The target is a cupin domain-containing protein from Pseudomonadota.

Target sequence: MSAGNAPSAAVLRPDELPVTERGGGARTVRLVTGELGSQKLLNGITSFGPKAAIALHCHNCEESVIVLEGEAVFEIGGVEYALKARDTTWIPPNIPHRFRNVSDTEKLEIFWTYADVDATRTLMETGKTHSIASEHARDSHAKDSHAGDRK

Starting binder sequence: SRLERLLRRYQRQYRKYMRFLRAPQQPHRALRAQAQRTREAGDDGDMPKAEAEAIAEALDDEAFGYFLPAKAAYKQMEHYVRLMNATRRLIAQ

Co-folded model of the target and the binder:
């Protein structure tokens, strides 16, 4: 597919878009992407099975997350926050955060936005950094053991 | 109260490290992003792949030097969150 002709505008319907299985029960639908023609943001929807958790990490840009369904505990800058549907985070660049689905039975679904098409994720444990876009483009490797890195 | 003054002291320390992490001179993120772009150039054929990897590794090594102070600052933030929480529990008694 040529990358030379981005559309002038788009409506993104999650039910019609590819689902990436990222291991650990996490499933991501990418919405606004660089390939779409976005210049300044990425967003998508990720669902997490019961008790799923995302390891401590930070980004090179601002992130916002709204909970669409379910309940989570987010740790941001070391402080824990209980979140339910419609609660929204703002996470500045370089601030470590992680979260978990606290339900034993129900999924957690979030809508996430990164304020940079070149957004990265840096794992705090190792210092390893990956592009968010490249992580989401690896559909054929959804069974990768890095399930804690996915949103 | 004495406990409330202690809590405010811990909060000030926590905010100090938060400001450090947010400071514009946190270049490890820029170096990591540049390393990633360099690897992509190698994958895309814009430069030899071995050359791209060598450059990206050097950028990652430099970024790691900046990452250690950030990791240490986050450890201090965790420490002060624990102190703040313990102090709050004592105030609530």
């Amino acid at each position: 597919m040529s990358a030379g002709n981005a559309p002038s505008a788009a409506v993104l319907r999650p039910d019609e878009l590819p689902v990436t299985e990222r291991g650990g029960g996490a499933r991501t639908v990418r919405l606004v992407t660089g390939e779409l023609g976005s210049q300044k943001l990425l967003n998508g929807i990720t669902s997490f099975g019961p008790k799923a958790a995302i390891a401590l990490h930070c980004h090179n840009c601002e992130e916002s997350v709204i909970v669409l369904e379910g309940e989570a505990v987010f740790e941001i800058g070391g402080v824990e926050y209980a979140l339910k549907a419609r609660d929204t985070t703002w996470i500045p660049p370089n601030i470590p955060h992680r979260f978990r689905n606290v339900s034993d039975t129900e999924k957690l679904e979030i809508f996430w936005t990164y304020a940079d098409v070149d957004a990265t994720r840096t794992l705090m444990e190792t210092g390893k950094t990956h592009s968010i876009a490249s992580e989401h483009a690896r559909d054929s490797h959804a069974k990768d053991s890095h399930a804690g890195d996915r949103k | 109260s004495r406990l409330e003054r202690l809590l405010r002291r811990y909060q000030r320390q926590y905010r100090k490290y938060m400001r450090f992490l947010r400071a514009p001179q946190q270049p490890h993120r820029a170096l990591r992003a540049q390393a990633q772009r360099t690897r992509e150039a190698g994958d895309d054929g814009d430069m030899p792949k071995a050359e791209a990897e060598a450059i990206a590794e050097a950028l990652d090594d430099e970024a790691f030097g900046y990452f250690l102070p950030a990791k240490a600052a986050y450890k201090q933030m965790e420490h002060y969150v624990r102190l703040m929480n313990a102090t709050r529990r004592l105030i609530a008694q």

All structures and effects on binding described here are computed predictions, not laboratory measurements.

## Mutant 1: K71N

K71N replaces a lysine on the binder's second helix that hydrogen-bonds to the backbone of target E125. The substitution is predicted to be very harmful relative to the starting design, and the binder can no longer be placed reliably on the target. Asparagine can also donate a hydrogen bond, but it is short and polar, so it may lack the reach and hydrocarbon surface that this position needs.

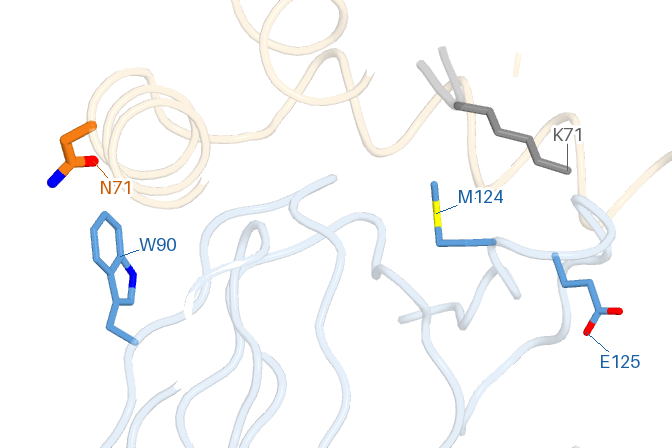
K71N laid onto the earlier pose, with the old side chain in gray, the new one in orange, and target W90, M124 and E125 in blue. These views use one predicted model apiece and draw its polar contacts as dashes; a bond that most other predictions lack is treated as absent in the text.

## Mutant 2: R22K+Y74H

R22K+Y74H alters two binder helices. R22, on the first, rests against target P92 and I95. Y74, on the second, touches target L56, G77, G78 and P96 and hydrogen-bonds to target E75. The pair is inferior by the score to the starting design, and its binding geometry is uncertain. Lysine keeps the charge and histidine keeps a ring, but each probably covers less of the target than the residue it replaces. Their separate effects cannot be told apart.

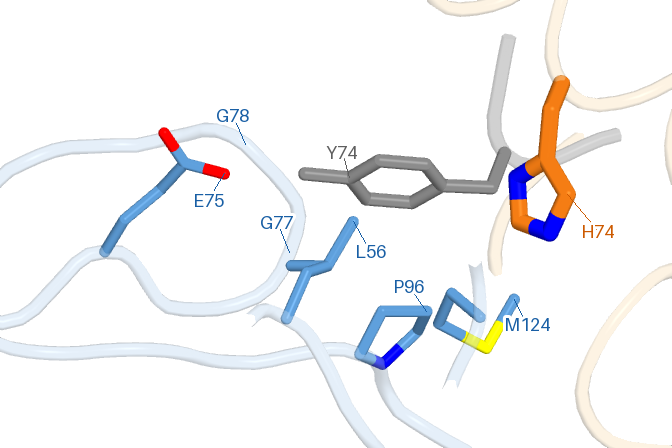
Y74H laid onto the earlier pose, among target L56, E75, G77, G78, P96 and M124.

## Mutant 3: F67I

F67I removes an aromatic ring on the binder's second helix that lies against target T122, M124 and G127. By the score, the mutant is far inferior to the starting design. No dependable pose emerges. A flat ring can spread over a methionine and the exposed backbone of a glycine, a surface that the compact, branched isoleucine may be unable to span.

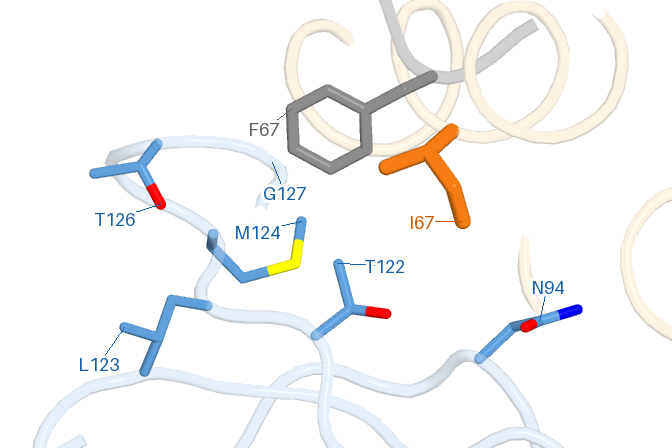
F67I with nearby target residues, including T122, M124, T126 and G127.

## Mutant 4: E40K

E40K reverses the charge of a residue on the binder's first helix that has no consistent contact with the target. The substitution is predicted to be harmless, leaving the mutant about level with the starting design, and it is not carried forward. The lysine finds no lasting partner either, which suggests that charge here matters little to the interface.

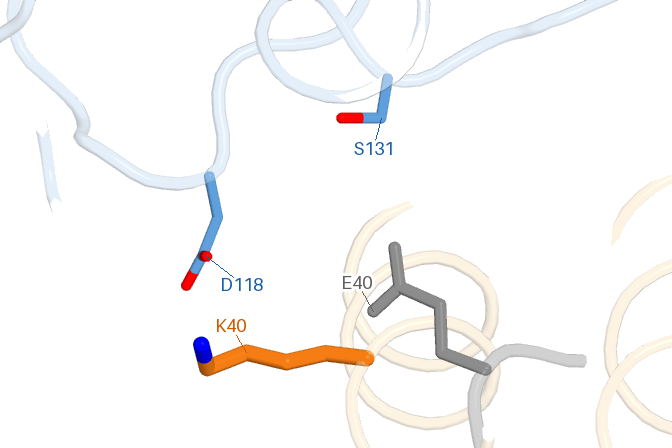
E40K shown with target D118 and S131.

## Mutant 5: E40I

E40I swaps the same unengaged binder glutamate for a hydrophobic side chain. By the score, the design is essentially unchanged. I40 makes no persistent contact, although binder R32 now leans on target G127. Position 40 seems to lie outside the working interface, and the starting sequence remains the best design so far.

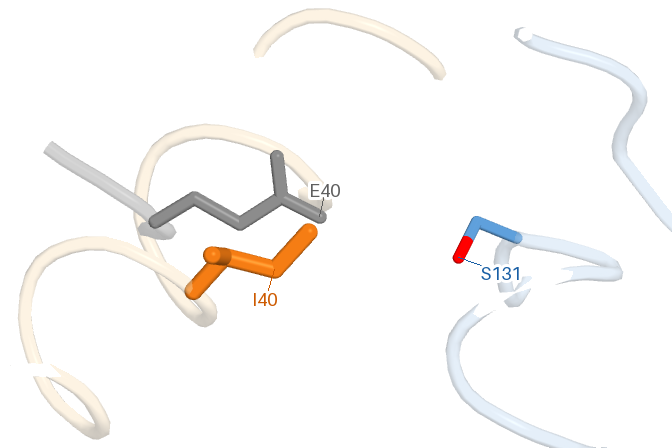
E40I shown with target S131.

## Mutant 6: Y14S

Y14S shortens a tyrosine on the binder's first helix that touches target G77 and V79 and hydrogen-bonds to the G77 backbone. This is predicted to be strongly harmful, and the mutant has no trustworthy placement. Serine retains a hydroxyl but holds it close to the helix, so it probably can neither reach the target backbone nor replace the ring's packing.

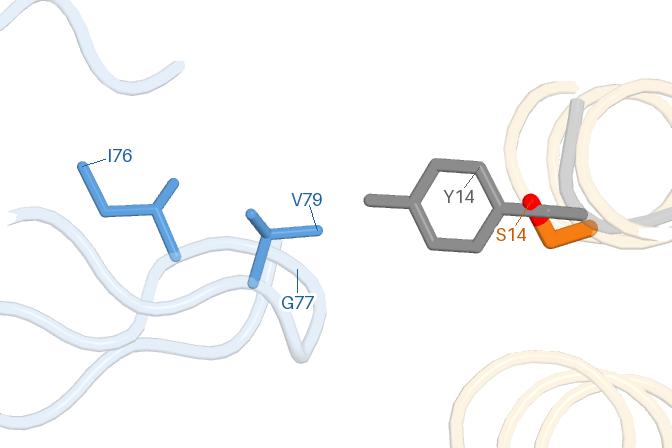
Y14S laid onto the earlier pose, beside target I76, G77 and V79.

## Mutant 7: Q26L+F67L

Q26L+F67L puts leucine at two binder positions. Q26, on the first helix, has no regular target partner, while F67 covers target T122, M124 and G127. The mutant is far inferior by the score to the starting design, with a pose too uncertain to interpret. Loss of the ring is a plausible cause, given F67I, but a contribution from Q26L cannot be excluded.

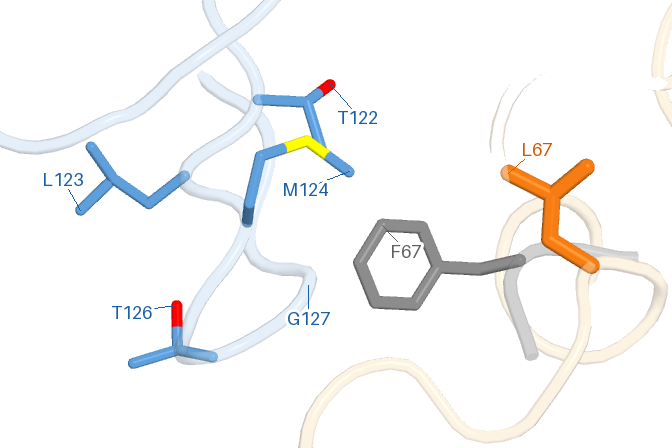
F67L shown with target T122, L123, M124, T126 and G127.

## Mutant 8: R22L

R22L replaces only the binder arginine that lies along target P92 and I95. The predicted effect is severely harmful, and the binder settles into no convincing position. Although both target residues are nonpolar, a hydrophobic side chain does not appear to be enough. Arginine's length, or its flat, hydrogen-bonding tip, may be what suits this loop.

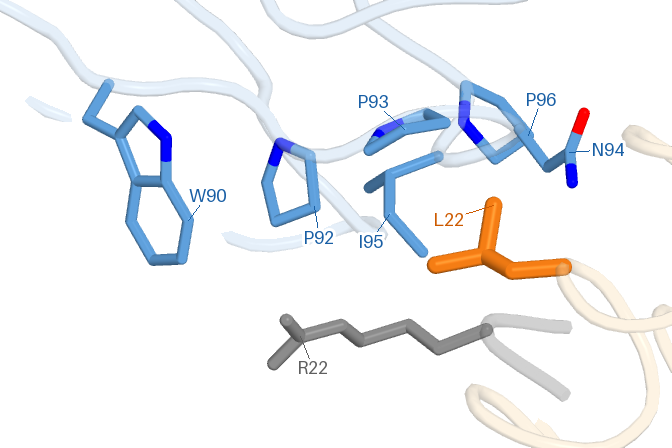
R22L laid onto the earlier pose, next to target W90 and the stretch from P92 to P96.

## Mutant 9: R29S

R29S trims an arginine on the binder's first helix that touches target N60 and hydrogen-bonds to its backbone. The substitution is predicted to be helpful, and this mutant becomes the best design so far. S29 still touches target N60 but now hydrogen-bonds to target N94, while binder F67 adds a contact with target T126. A small polar residue may fit beside these two loop asparagines more easily than a bulky arginine.

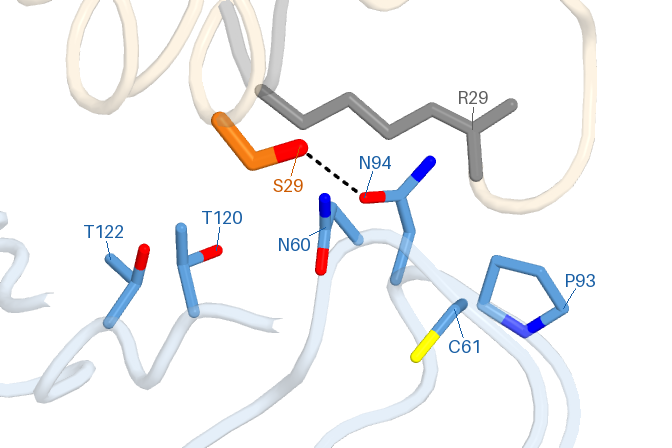
R29S with surrounding target residues, including N60, C61, P93 and N94.

## Mutant 10: Y74Q

Y74Q is made on the R29S design. There, binder Y74 sits against target L56, G77, G78 and P96, with hydrogen bonds to target E75 and the G78 backbone. The score marks the mutant as far inferior, and its contacts cannot be assigned with confidence. Glutamine offers hydrogen-bonding groups, but it probably cannot stand in for a broad, rigid ring that fills space while positioning a hydroxyl.

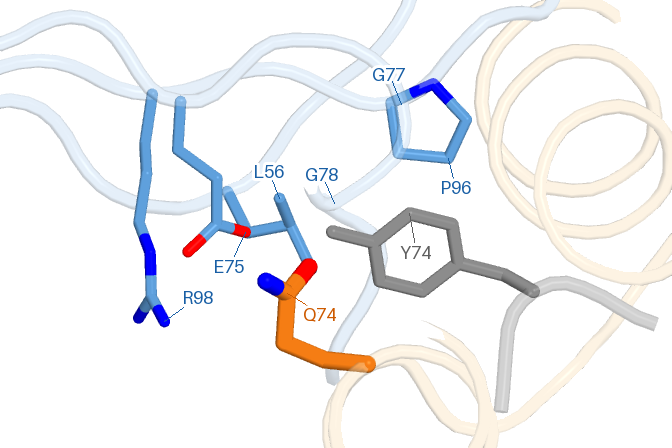
Y74Q laid onto the earlier pose, among target L56, E75, G77, G78, P96 and R98.

## Mutant 11: R22G+M77H

R22G+M77H removes the binder side chain that meets target P92 and I95 and replaces a second-helix methionine that rests on target G77. Together they are predicted to be very harmful relative to the R29S design. The complex is left poorly defined. Glycine gives up side-chain packing and can loosen a helix, while histidine is more polar and less pliable than methionine. Either or both could be responsible.

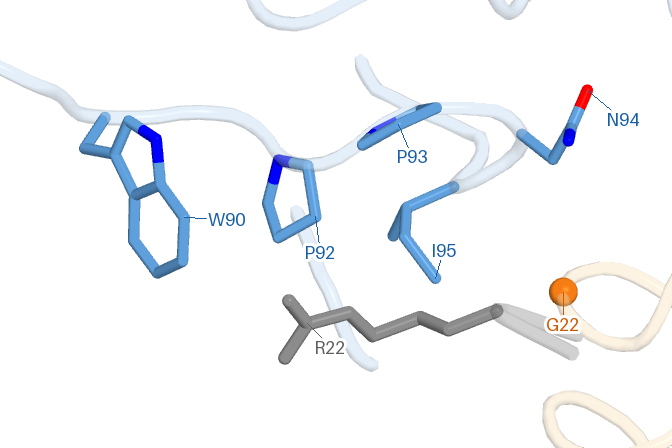
R22G shown with target W90, P92, P93, N94 and I95.

## Mutant 12: S29D+K71L

S29D+K71L changes the binder serine that touches target N60 and bonds to target N94, along with the lysine that bonds to the backbone of target E125. The pair is superior by the score to the R29S design, and both substitutions are carried forward.

The pose shifts, with L71 against target M124 and D29 lacking a stable partner. The backbone of binder A23 gains a hydrogen bond to target N94, binder R32 gains one to target T129, and binder F64 meets target G127. Meanwhile, binder F67 leaves target T126 and G127, and binder Y74 loses its bond to the target G78 backbone. Nonpolar contact with methionine could explain why leucine fares differently from asparagine at position 71, but neither substitution is tested alone, so the gain belongs to the pair.

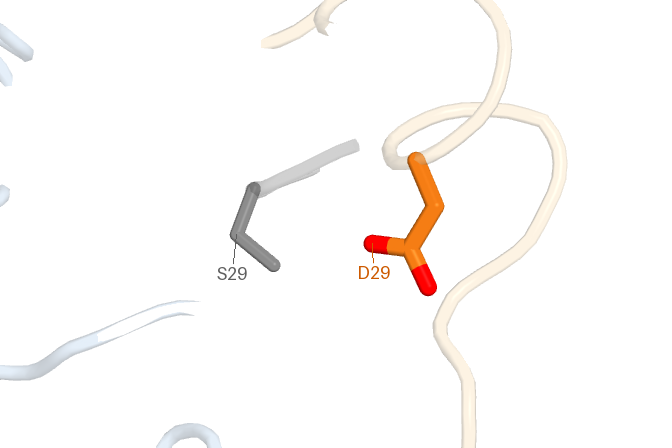
S29D with the old binder laid onto the new pose and no target residue near enough to draw.

## Mutant 13: Y14L

Y14L puts an aliphatic side chain in place of the binder tyrosine that contacts target G77 and V79 and bonds to the G77 backbone. Against the best design so far, it is far inferior by the score. No reliable binding mode is found. Since neither serine's hydroxyl nor leucine's hydrophobic bulk suffices, the site probably favors tyrosine's combination of ring, reach and polar tip.

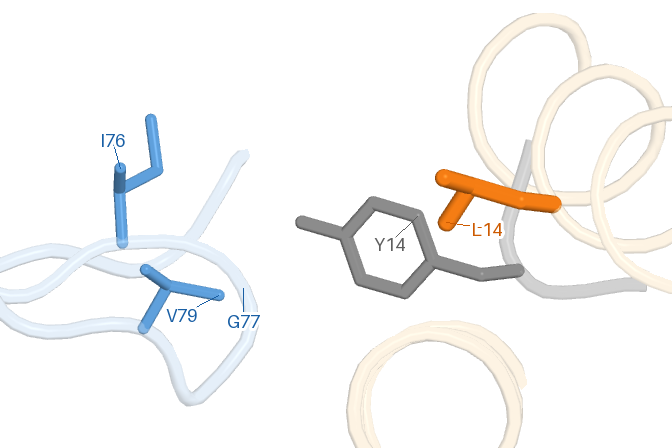
Y14L shown with target I76, G77 and V79.

## Mutant 14: L71I

L71I exchanges the binder leucine on target M124 for its isomer. The substitution is predicted to be harmful, so leucine stays. I71 only grazes target M124 and E125, and the binder moves. Its R22 backbone gains a hydrogen bond to target N94, and its H28 touches target G127 and bonds to that backbone. However, binder Y14 loses target V79, and binder L21 loses both its backbone bond to target N94 and its contact with target I95. Isoleucine branches closer to the helix, which may keep it from meeting the methionine as well as leucine does.

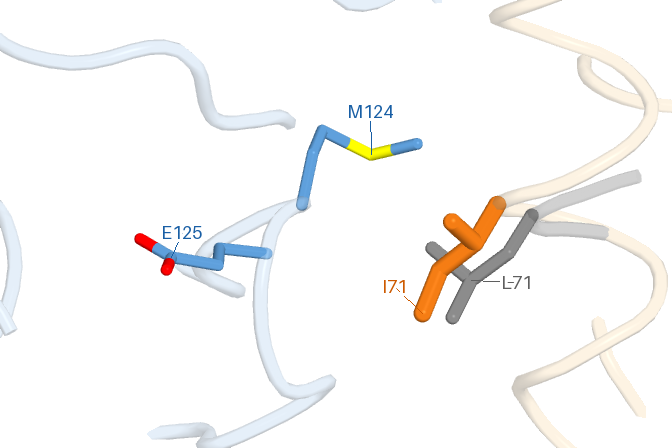
L71I near target M124 and E125, with the old binder laid onto the new pose.

## Mutant 15: R32N

R32N shortens an arginine on the binder's first helix that both touches and hydrogen-bonds to target T129. By the score, this mutant is inferior to the best design so far and is set aside. N32 still contacts the threonine, but the hydrogen bond is gone. Asparagine is likely too short to bring its polar groups into bonding position on this target strand.

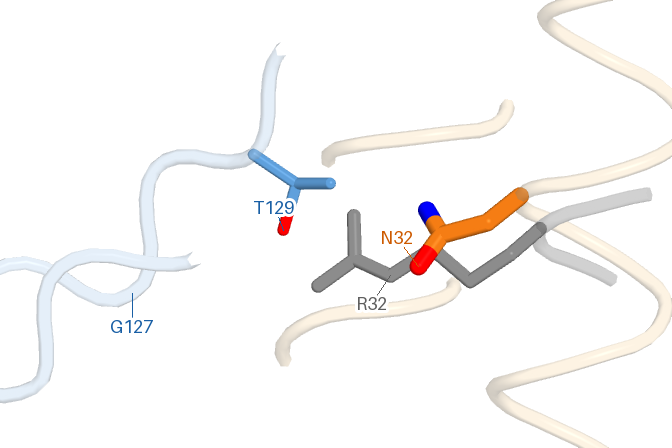
R32N shown with target G127 and T129.

## Mutant 16: L21A+F64S

L21A+F64S shrinks two hydrophobic binder residues. L21, on the first helix, lies against target N94, I95 and P96 and bonds to N94 through its backbone. F64, on the second, covers target G127. The combination is predicted to be highly harmful and yields no credible pose. Alanine retains the backbone groups, so lost side-chain packing is a likely explanation, though it could involve either site or both.

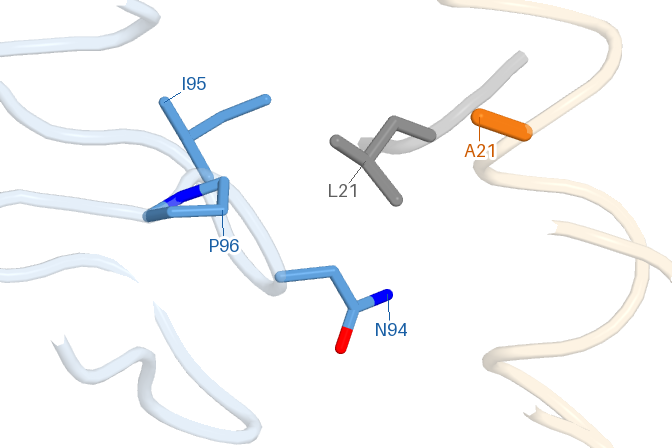
L21A laid onto the earlier pose, beside target N94, I95 and P96.

## Mutant 17: Q25M

Q25M replaces a glutamine on the binder's first helix that just brushes target N94. The mutant is far superior by the score to the design carrying D29 and L71, and it is kept. M25 rests against target N94. Binder R22 gains a hydrogen bond to the target P93 backbone, and binder D29 now touches target N60 and bonds to N94. Binder Y14 loses target V79, while binder L21 gives up target I95 and its backbone bond to N94. Flexible, nonpolar methionine may fit the loop surface more closely and help its neighbors reach their partners.

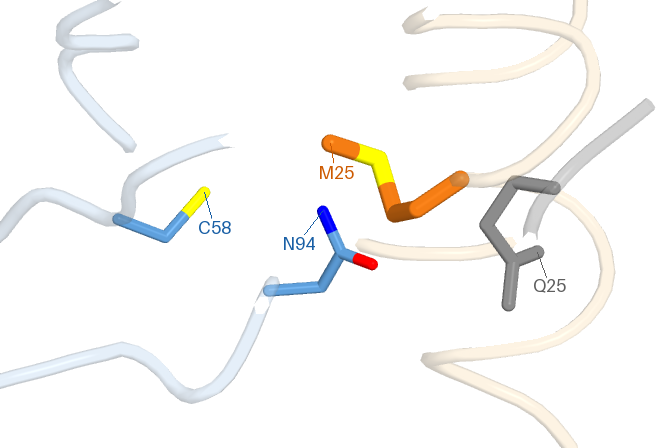
Q25M shown with target C58 and N94.

## The resulting design

The best design overall is mutant 17, which differs from the start by Q25M+R29D+K71L. It is far superior to the starting design by the score, and its interface is predicted with confidence.

Final binder sequence: SRLERLLRRYQRQYRKYMRFLRAPMQPHDALRAQAQRTREAGDDGDMPKAEAEAIAEALDDEAFGYFLPALAAYKQMEHYVRLMNATRRLIAQ

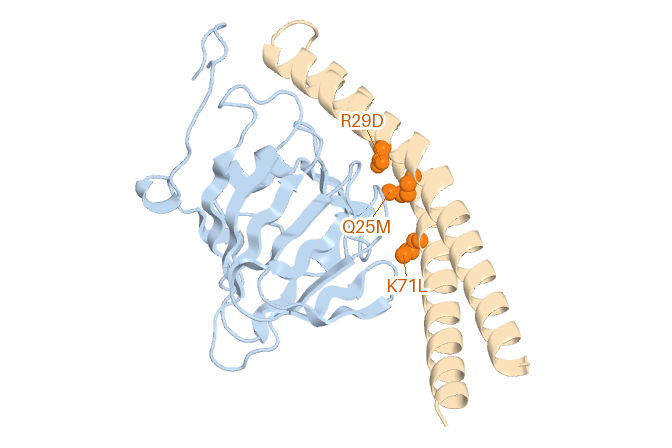
The whole final complex, with the target in pale blue, the binder in pale orange, and the side chains of Q25M, R29D and K71L as orange spheres.

## What this target wants from a binder

On the binder's first helix, the predictions favor a largely nonpolar surface against the target loop from P92 to P96. Binder M18, L21 and M25 supply it, with the clearest evidence for M25, while R22 adds both packing and a bond to the target backbone. Position 29 does well with a small polar residue near target N60 and N94. Flanking this patch, the predictions favor tyrosine at 14 for target G77 and arginine at 32 for target G127 and T129.

On the second helix, they favor phenylalanine at 67, over target T122, M124 and G127, and tyrosine at 74, against target L56, G77 and P96 with hydrogen bonds to target E75 and G78. Binder M77 and V81 cover target G77 and G78. Leucine is preferred to isoleucine at 71, although it enters only as part of a pair and has no consistent contact in the final complex. Binder E78 remains near the like charge of target E75, a possible repulsion that is untested.

The predictions argue against giving up the binder's aromatic residues at 14, 67 and 74, replacing the arginines at 22 and 32, placing asparagine at 71, or shrinking 21 and 64 together. Neither lysine nor isoleucine at 40 makes an appreciable difference. Overall, they favor side chains shaped to lie closely on the target's loops and strands, with polar groups at the right distance to form hydrogen bonds.